A minibinder against a DUF559 domain-containing protein

Let us begin with a tryptophan. It sat in a helix of our target, a DUF559 domain-containing protein from Pseudomonadota, at a site where nonpolar side chains mingled with arginines and lysines. Facing it was a 69-residue minibinder with three helices and a long loop between the second and third.

The target sequence was: MNPDPEALGRARTLRKTMSPPEAALWIHLRNKRLNGLKFRRQHPIGPYILDFYCDAARLAVEVDGGTHHAEAQAAHDARRDRWLAEQGVRTLRVSAEWVRRDMAGLLEHIVRAADAGR

The starting binder was: MDLAEVRRIAEFYVDHAPEIIADVREIIEHGVEVGDPDDEGEEYTPEDLEFFRALLEAYLRVRAERRAQ

The tryptophan was target W26. Each variant was made from the best design so far, the incumbent, and compared with it. Every structure and every change in binding came from computational prediction, with nothing measured at the bench.

The first substitution was F to W at position 52, and predicted affinity fell relative to the incumbent. From the binder's third helix, F52 had rested against target M18, A23 and I27. The variant could not be placed reliably on the target, so we can only infer that this nonpolar patch had too little room for the larger ring.

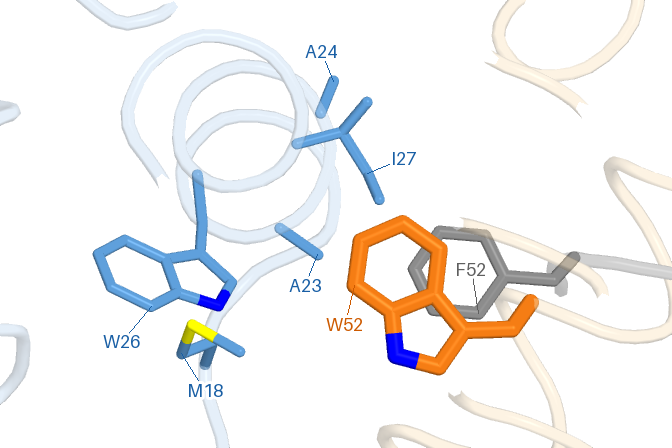
F to W at position 52, with the old side chain in gray, the new one in orange, and target M18, A23 and I27 in blue. Each close-up shows one of several predicted models, with close polar atoms joined by dashes; the text goes by what most predictions agree on, which may be fewer bonds.

Relative to the incumbent, D to K at position 48 was predicted to bind far worse. D48, also in the third helix, had touched target T17 and hydrogen-bonded to the backbone of target M18. No dependable complex emerged, but lysine cannot accept a hydrogen bond as aspartate can, and its positive charge probably suited this basic surface poorly.

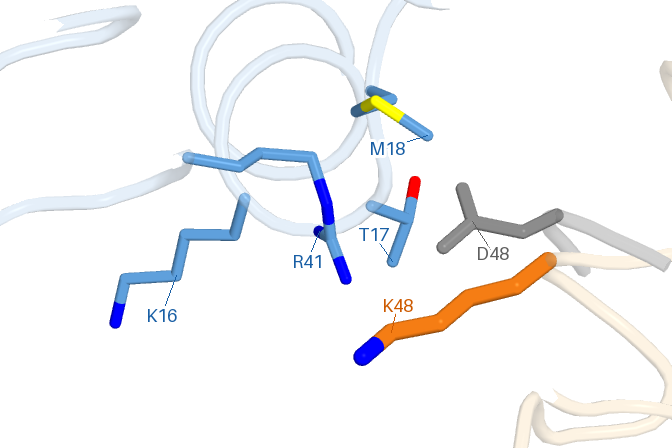
D to K at position 48, with target K16, T17, M18 and R41.

The variant with I to Q at position 27 was dropped, its computed binding far weaker. The binder's I27, in the second helix, had lain against target R30. Arginine has a hydrocarbon stem that isoleucine can cover, and polar glutamine may have done that less well, though its placement was uncertain.

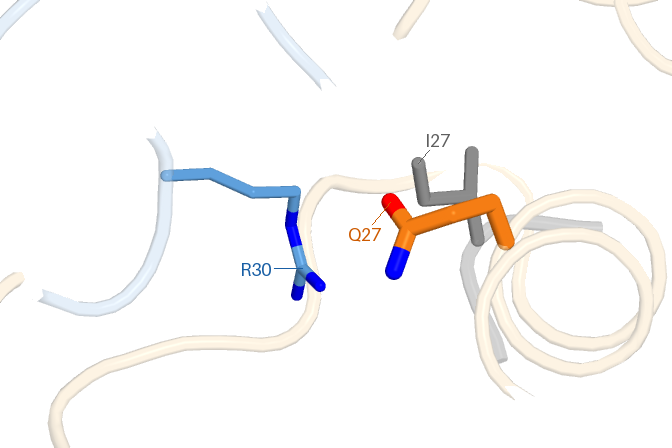
I to Q at binder position 27, with target R30.

The binder bearing Y to I at position 44 underperformed the incumbent in the prediction. From the loop, Y44 had nestled among target M18, W26 and R41 and hydrogen-bonded to that tryptophan. Isoleucine offers neither a flat ring nor a hydroxyl, and with no trustworthy pose to inspect, either loss might have been responsible.

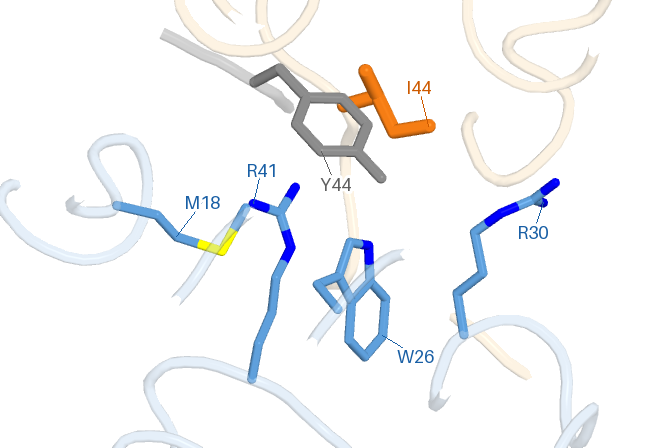
Y to I at position 44, with target M18, W26 and R41.

Following E to Y at position 26, modelled affinity decreased. E26, in the binder's second helix, had formed a salt bridge with target R30. Where the tyrosine would sit was unresolved, but giving up the negative charge was a plausible cost.

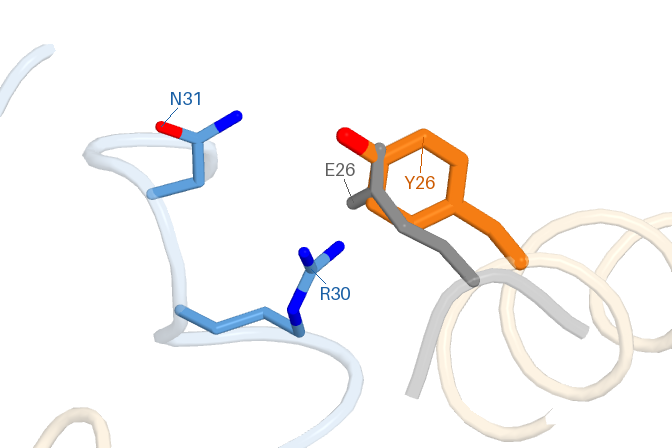
E to Y at position 26, with target R30 and N31.

Compared with the incumbent, E to W at position 33 was expected to bind worse. This loop glutamate had leaned on target W26, hydrogen-bonded to it, and paired with target R30. The variant had no convincing pose, and presumably a bulky, neutral ring could not stand in for those polar interactions.

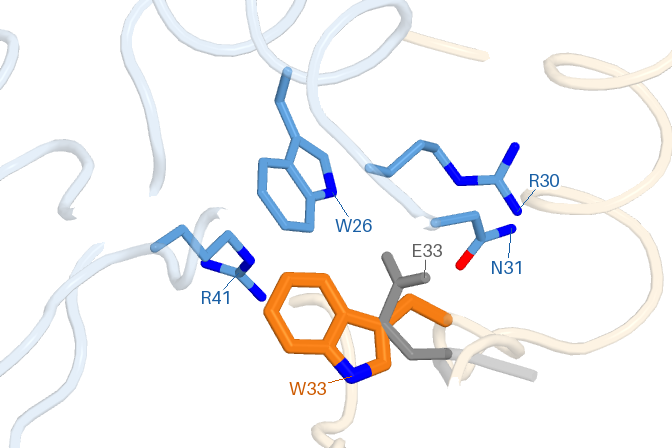
E to W at position 33, with target W26 and R30.

The variant with T to W at position 45 was set aside for weaker predicted binding. T45, in the loop just before the third helix, had touched target T17 and shared a hydrogen bond with it. A small hydroxyl-bearing side chain may have fitted that close approach better, although the tryptophan's contacts could not be established.

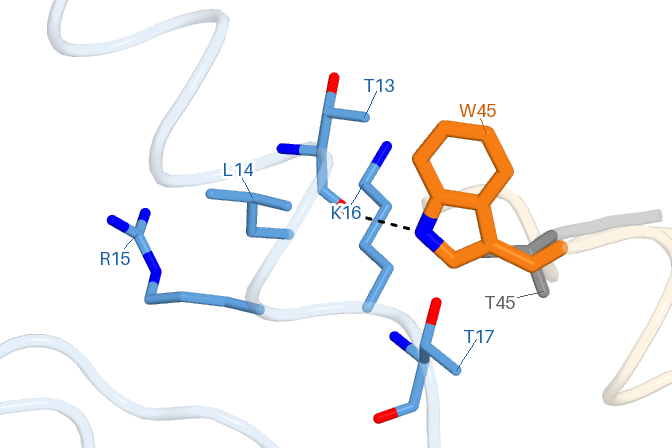
T to W at position 45, with target R15, K16 and T17.

The binder carrying Y to R at position 44 fell far short of the incumbent in computed binding. No reliable arrangement replaced the tyrosine's contacts with target M18, W26 and R41. Bringing a positive charge close to target R41 may have added repulsion to the loss of the ring.

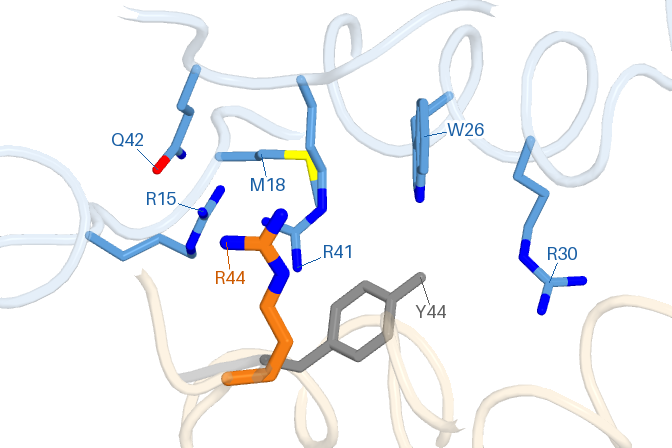
Y to R at position 44, laid onto the earlier design's pose, with target M18, W26, R30 and R41.

After I to L at position 20, predicted affinity increased, and this variant became the incumbent. Both side chains reached from the second helix to target I27, H28 and R33, so the contacts alone did not explain the gain. Leucine branches farther from the backbone and generally suits a helix better, which may have helped.

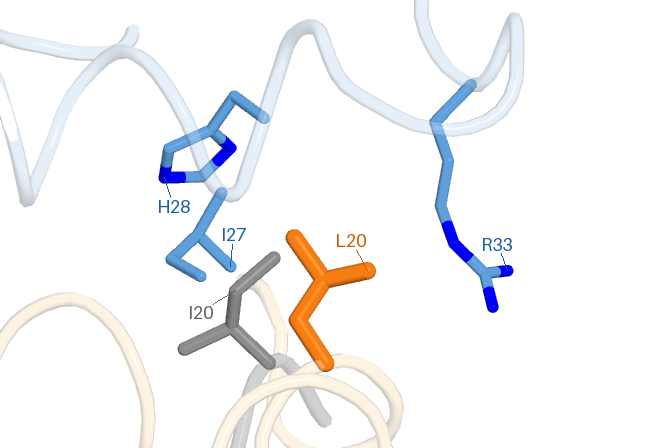
I to L at position 20, with target I27, H28 and R33.

Against this new incumbent, E to Y at position 47 together with F to W at position 51 was predicted to bind far worse. Both sat in the third helix. Y47 still touched target T17 but lacked the glutamate's hydrogen bond to it, while W51 kept the phenylalanine's contacts with target P20 and A23 and added A24. The lost bond or crowding by the larger ring could have been responsible, since neither substitution was tried alone.

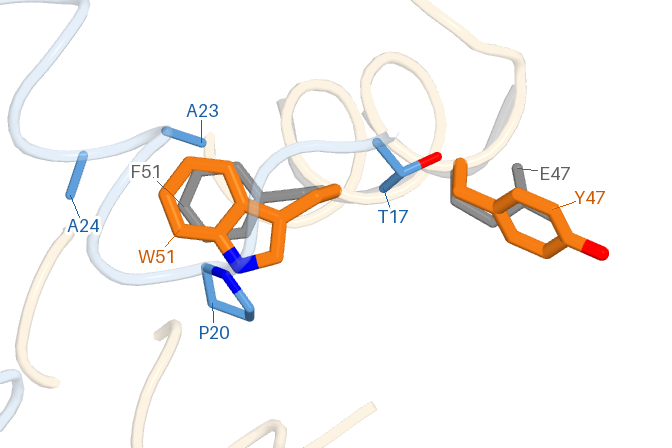
E to Y at position 47 and F to W at position 51, with target T17, P20, A23 and A24.

The variant with Y to E at position 44 was discarded, with far weaker modelled binding. An acid might seem a natural partner for target R41, yet no credible complex formed. That suggested the tyrosine's fit against target M18 and W26 was worth more than a complementary charge.

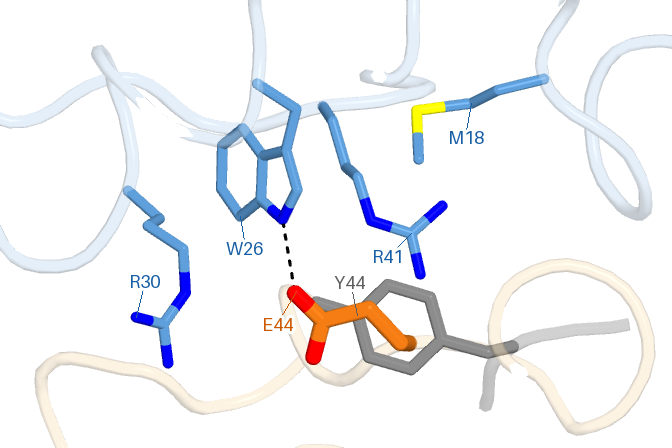
Y to E at position 44, with target M18, W26 and R41.

The binder bearing F to V at position 12 and D to W at position 23 was computed to underperform the incumbent by a wide margin. F12, in the first helix, had covered target H28, M103 and A104, and D23, in the second, had formed salt bridges with target R30 and R33. One substitution shrank a nonpolar side chain and the other removed a charge. The resulting pose was uncertain, and their effects could not be separated.

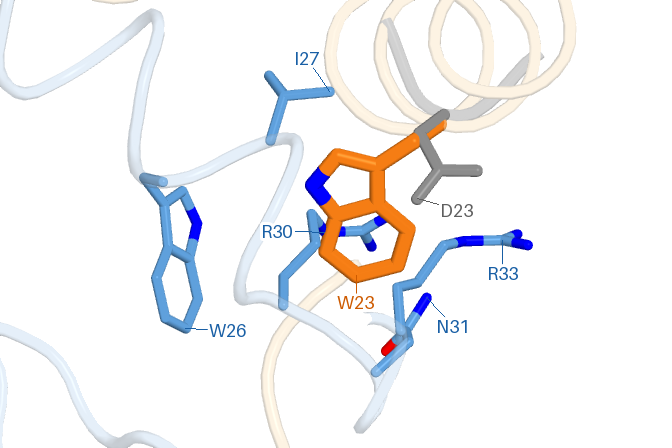
D to W at position 23, laid onto the earlier design's pose, with target I27, R30 and R33.

With Y to W at position 44, expected affinity fell sharply. Tryptophan kept an aromatic ring, but the variant found no well-defined position on the target. Aromatic character alone was apparently insufficient, and the space among target M18, W26 and R41 seemed to favor tyrosine's particular shape and hydroxyl.

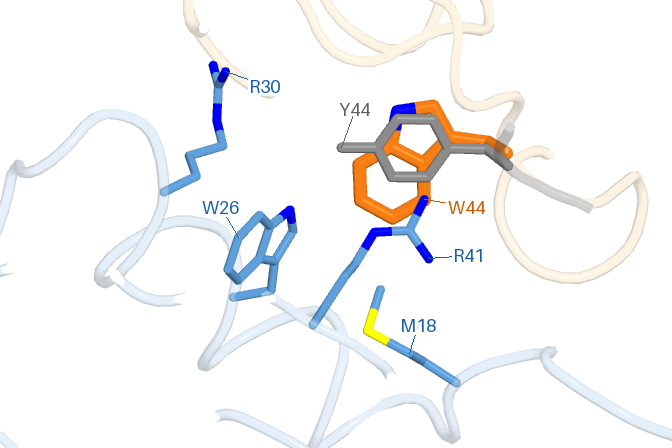
Y to W at position 44, with target M18, W26 and R41.

Relative to the incumbent, I to Y at position 9 together with D to N at position 39 was predicted to bind far better, and both were carried forward. In the first helix, I9 had reached only target A24, whereas Y9 spread across target P20, P21, A24, V99 and R100. In the loop, N39 gave up the aspartate's salt bridges to target K38 and R40 and merely grazed the surface. Meanwhile, binder D38 picked up a salt bridge to target K38, and binder D36 lost a backbone hydrogen bond to target N31. Aromatic rings lie well against proline, making the tyrosine an attractive explanation, but no variant isolated it.

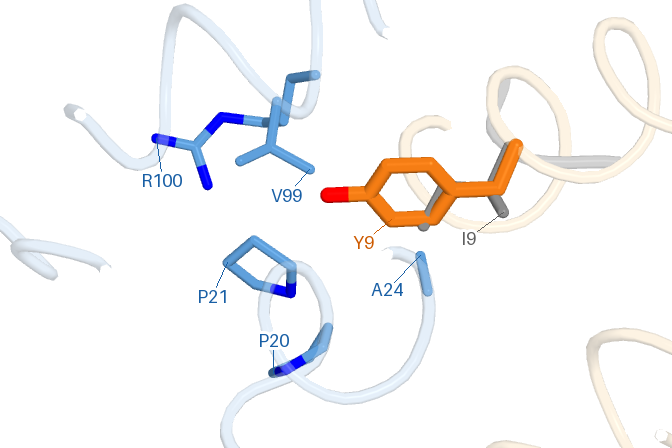
I to Y at position 9, with target P20, P21, A24, V99 and R100.

The variant with D to M at position 48 was dropped for weaker computed binding. Methionine lay against target T17 and M18 but lacked the aspartate's hydrogen bond to the M18 backbone. Binder E47 also lost its packing against target T17, as did binder F52 against target M18. As with lysine, the result pointed to a need for a short hydrogen-bond acceptor.

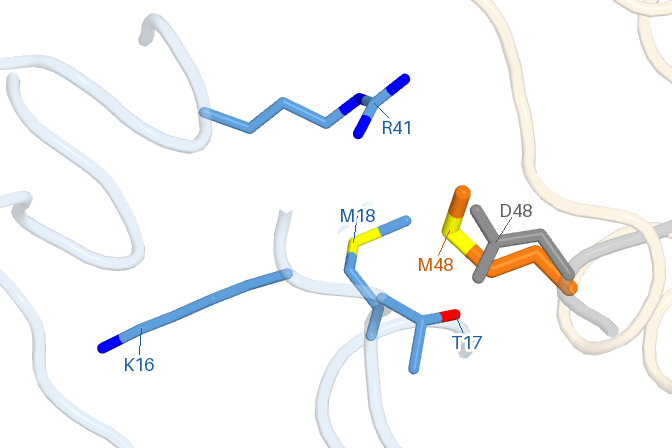
D to M at position 48, with target T17 and M18.

The binder bearing F to Y at position 12 performed like the incumbent in the prediction, so phenylalanine stayed. Either ring rested on target H28, M103 and A104, and the added hydroxyl seemed to be tolerated without contributing anything.

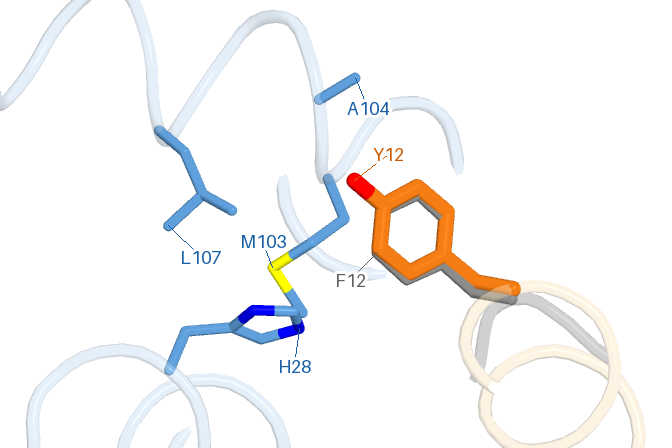
F to Y at position 12, with target H28, M103 and A104.

Following Y to L at position 13, modelled affinity rose, giving a new incumbent. Y13, in the first helix, had hydrogen-bonded to the backbone of target A24 and pressed against target I27 and H28, whereas leucine only brushed the latter pair. The contacts did not account for the improvement. Perhaps a smaller side chain let its neighbors settle more comfortably.

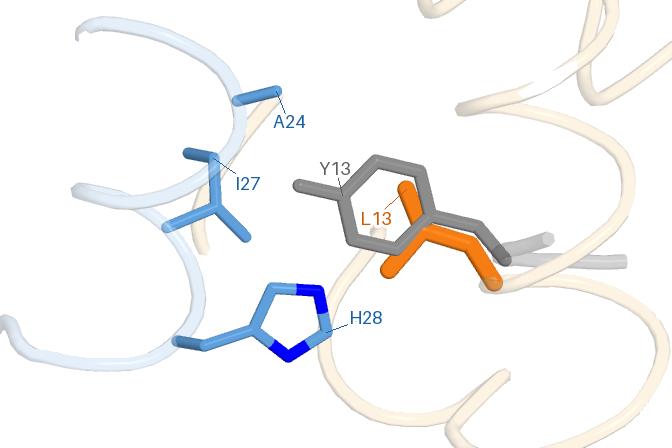
Y to L at position 13, with target A24, I27 and H28.

Compared with that incumbent, E to K at position 42 was expected to bind about the same, and it was not kept. The loop glutamate's salt bridge with target R15 gave way to a hydrogen bond from lysine to the backbone of target R41. Among other shifts, binder D36 traded its salt bridge with target K38 for a hydrogen bond to the backbone of target N31. Gains and losses may have cancelled.

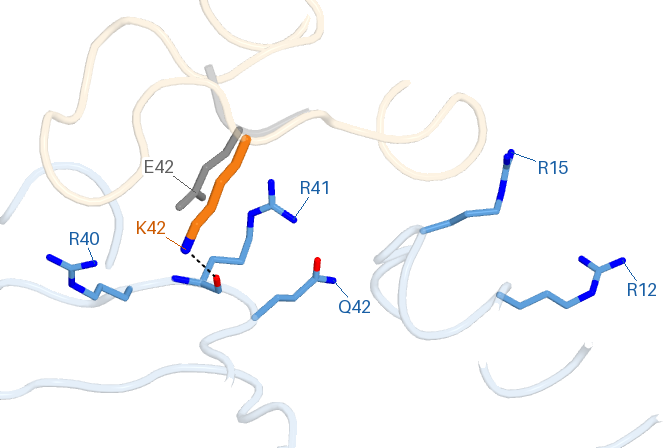
E to K at position 42, with target R15, R40 and R41.

The variant with E to H at position 42 brought neither gain nor loss in predicted binding, and the incumbent stood. Histidine only skimmed target R15 and R41, and binder D38 lost its salt bridge to target K38. Taken with the lysine result, this suggested that the glutamate's pairing with target R15 was dispensable.

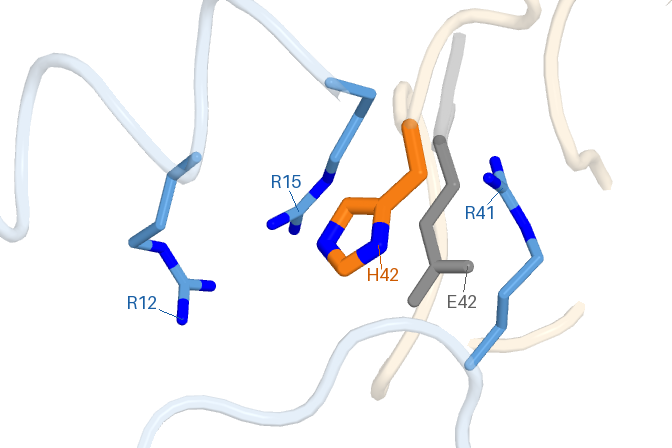
E to H at position 42, with target R12, R15 and R41.

The best design overall therefore carried I to Y at position 9, Y to L at position 13, I to L at position 20 and D to N at position 39. It was predicted to bind far better than the start, with a confidently modelled interface.

Its sequence was: MDLAEVRRYAEFLVDHAPELIADVREIIEHGVEVGDPDNEGEEYTPEDLEFFRALLEAYLRVRAERRAQ

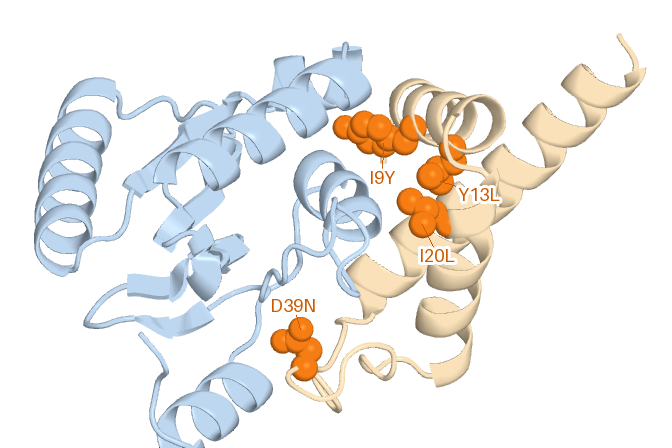
The whole final complex, with the target in pale blue, the binder in pale orange, and side chains that differ from the start as orange spheres.

So what did this target want from a binder? The predictions favored tyrosine at binder position 44, against target W26, and aspartate at 48, reaching the backbone of target M18. Every replacement tried at either position did worse. They also favored acids at binder positions 26 and 33 and isoleucine at 27, gathered around target R30, along with a small threonine at 45 beside target T17. Binder D23 and E47 made polar contacts in those same regions, though each was changed only alongside another substitution.

On the nonpolar surfaces, the predictions favored a close fit: phenylalanine at binder position 52, leucine at 13 and 20, and either phenylalanine or tyrosine at 12. Tyrosine at 9, lying across the target's prolines, was favored in company with asparagine at 39, while position 42 tolerated different charges. The things to avoid were trading away the acids facing target R30, putting a positive charge at binder position 44 or 48, and reaching for sheer bulk, since every variant that introduced a tryptophan was predicted to bind worse.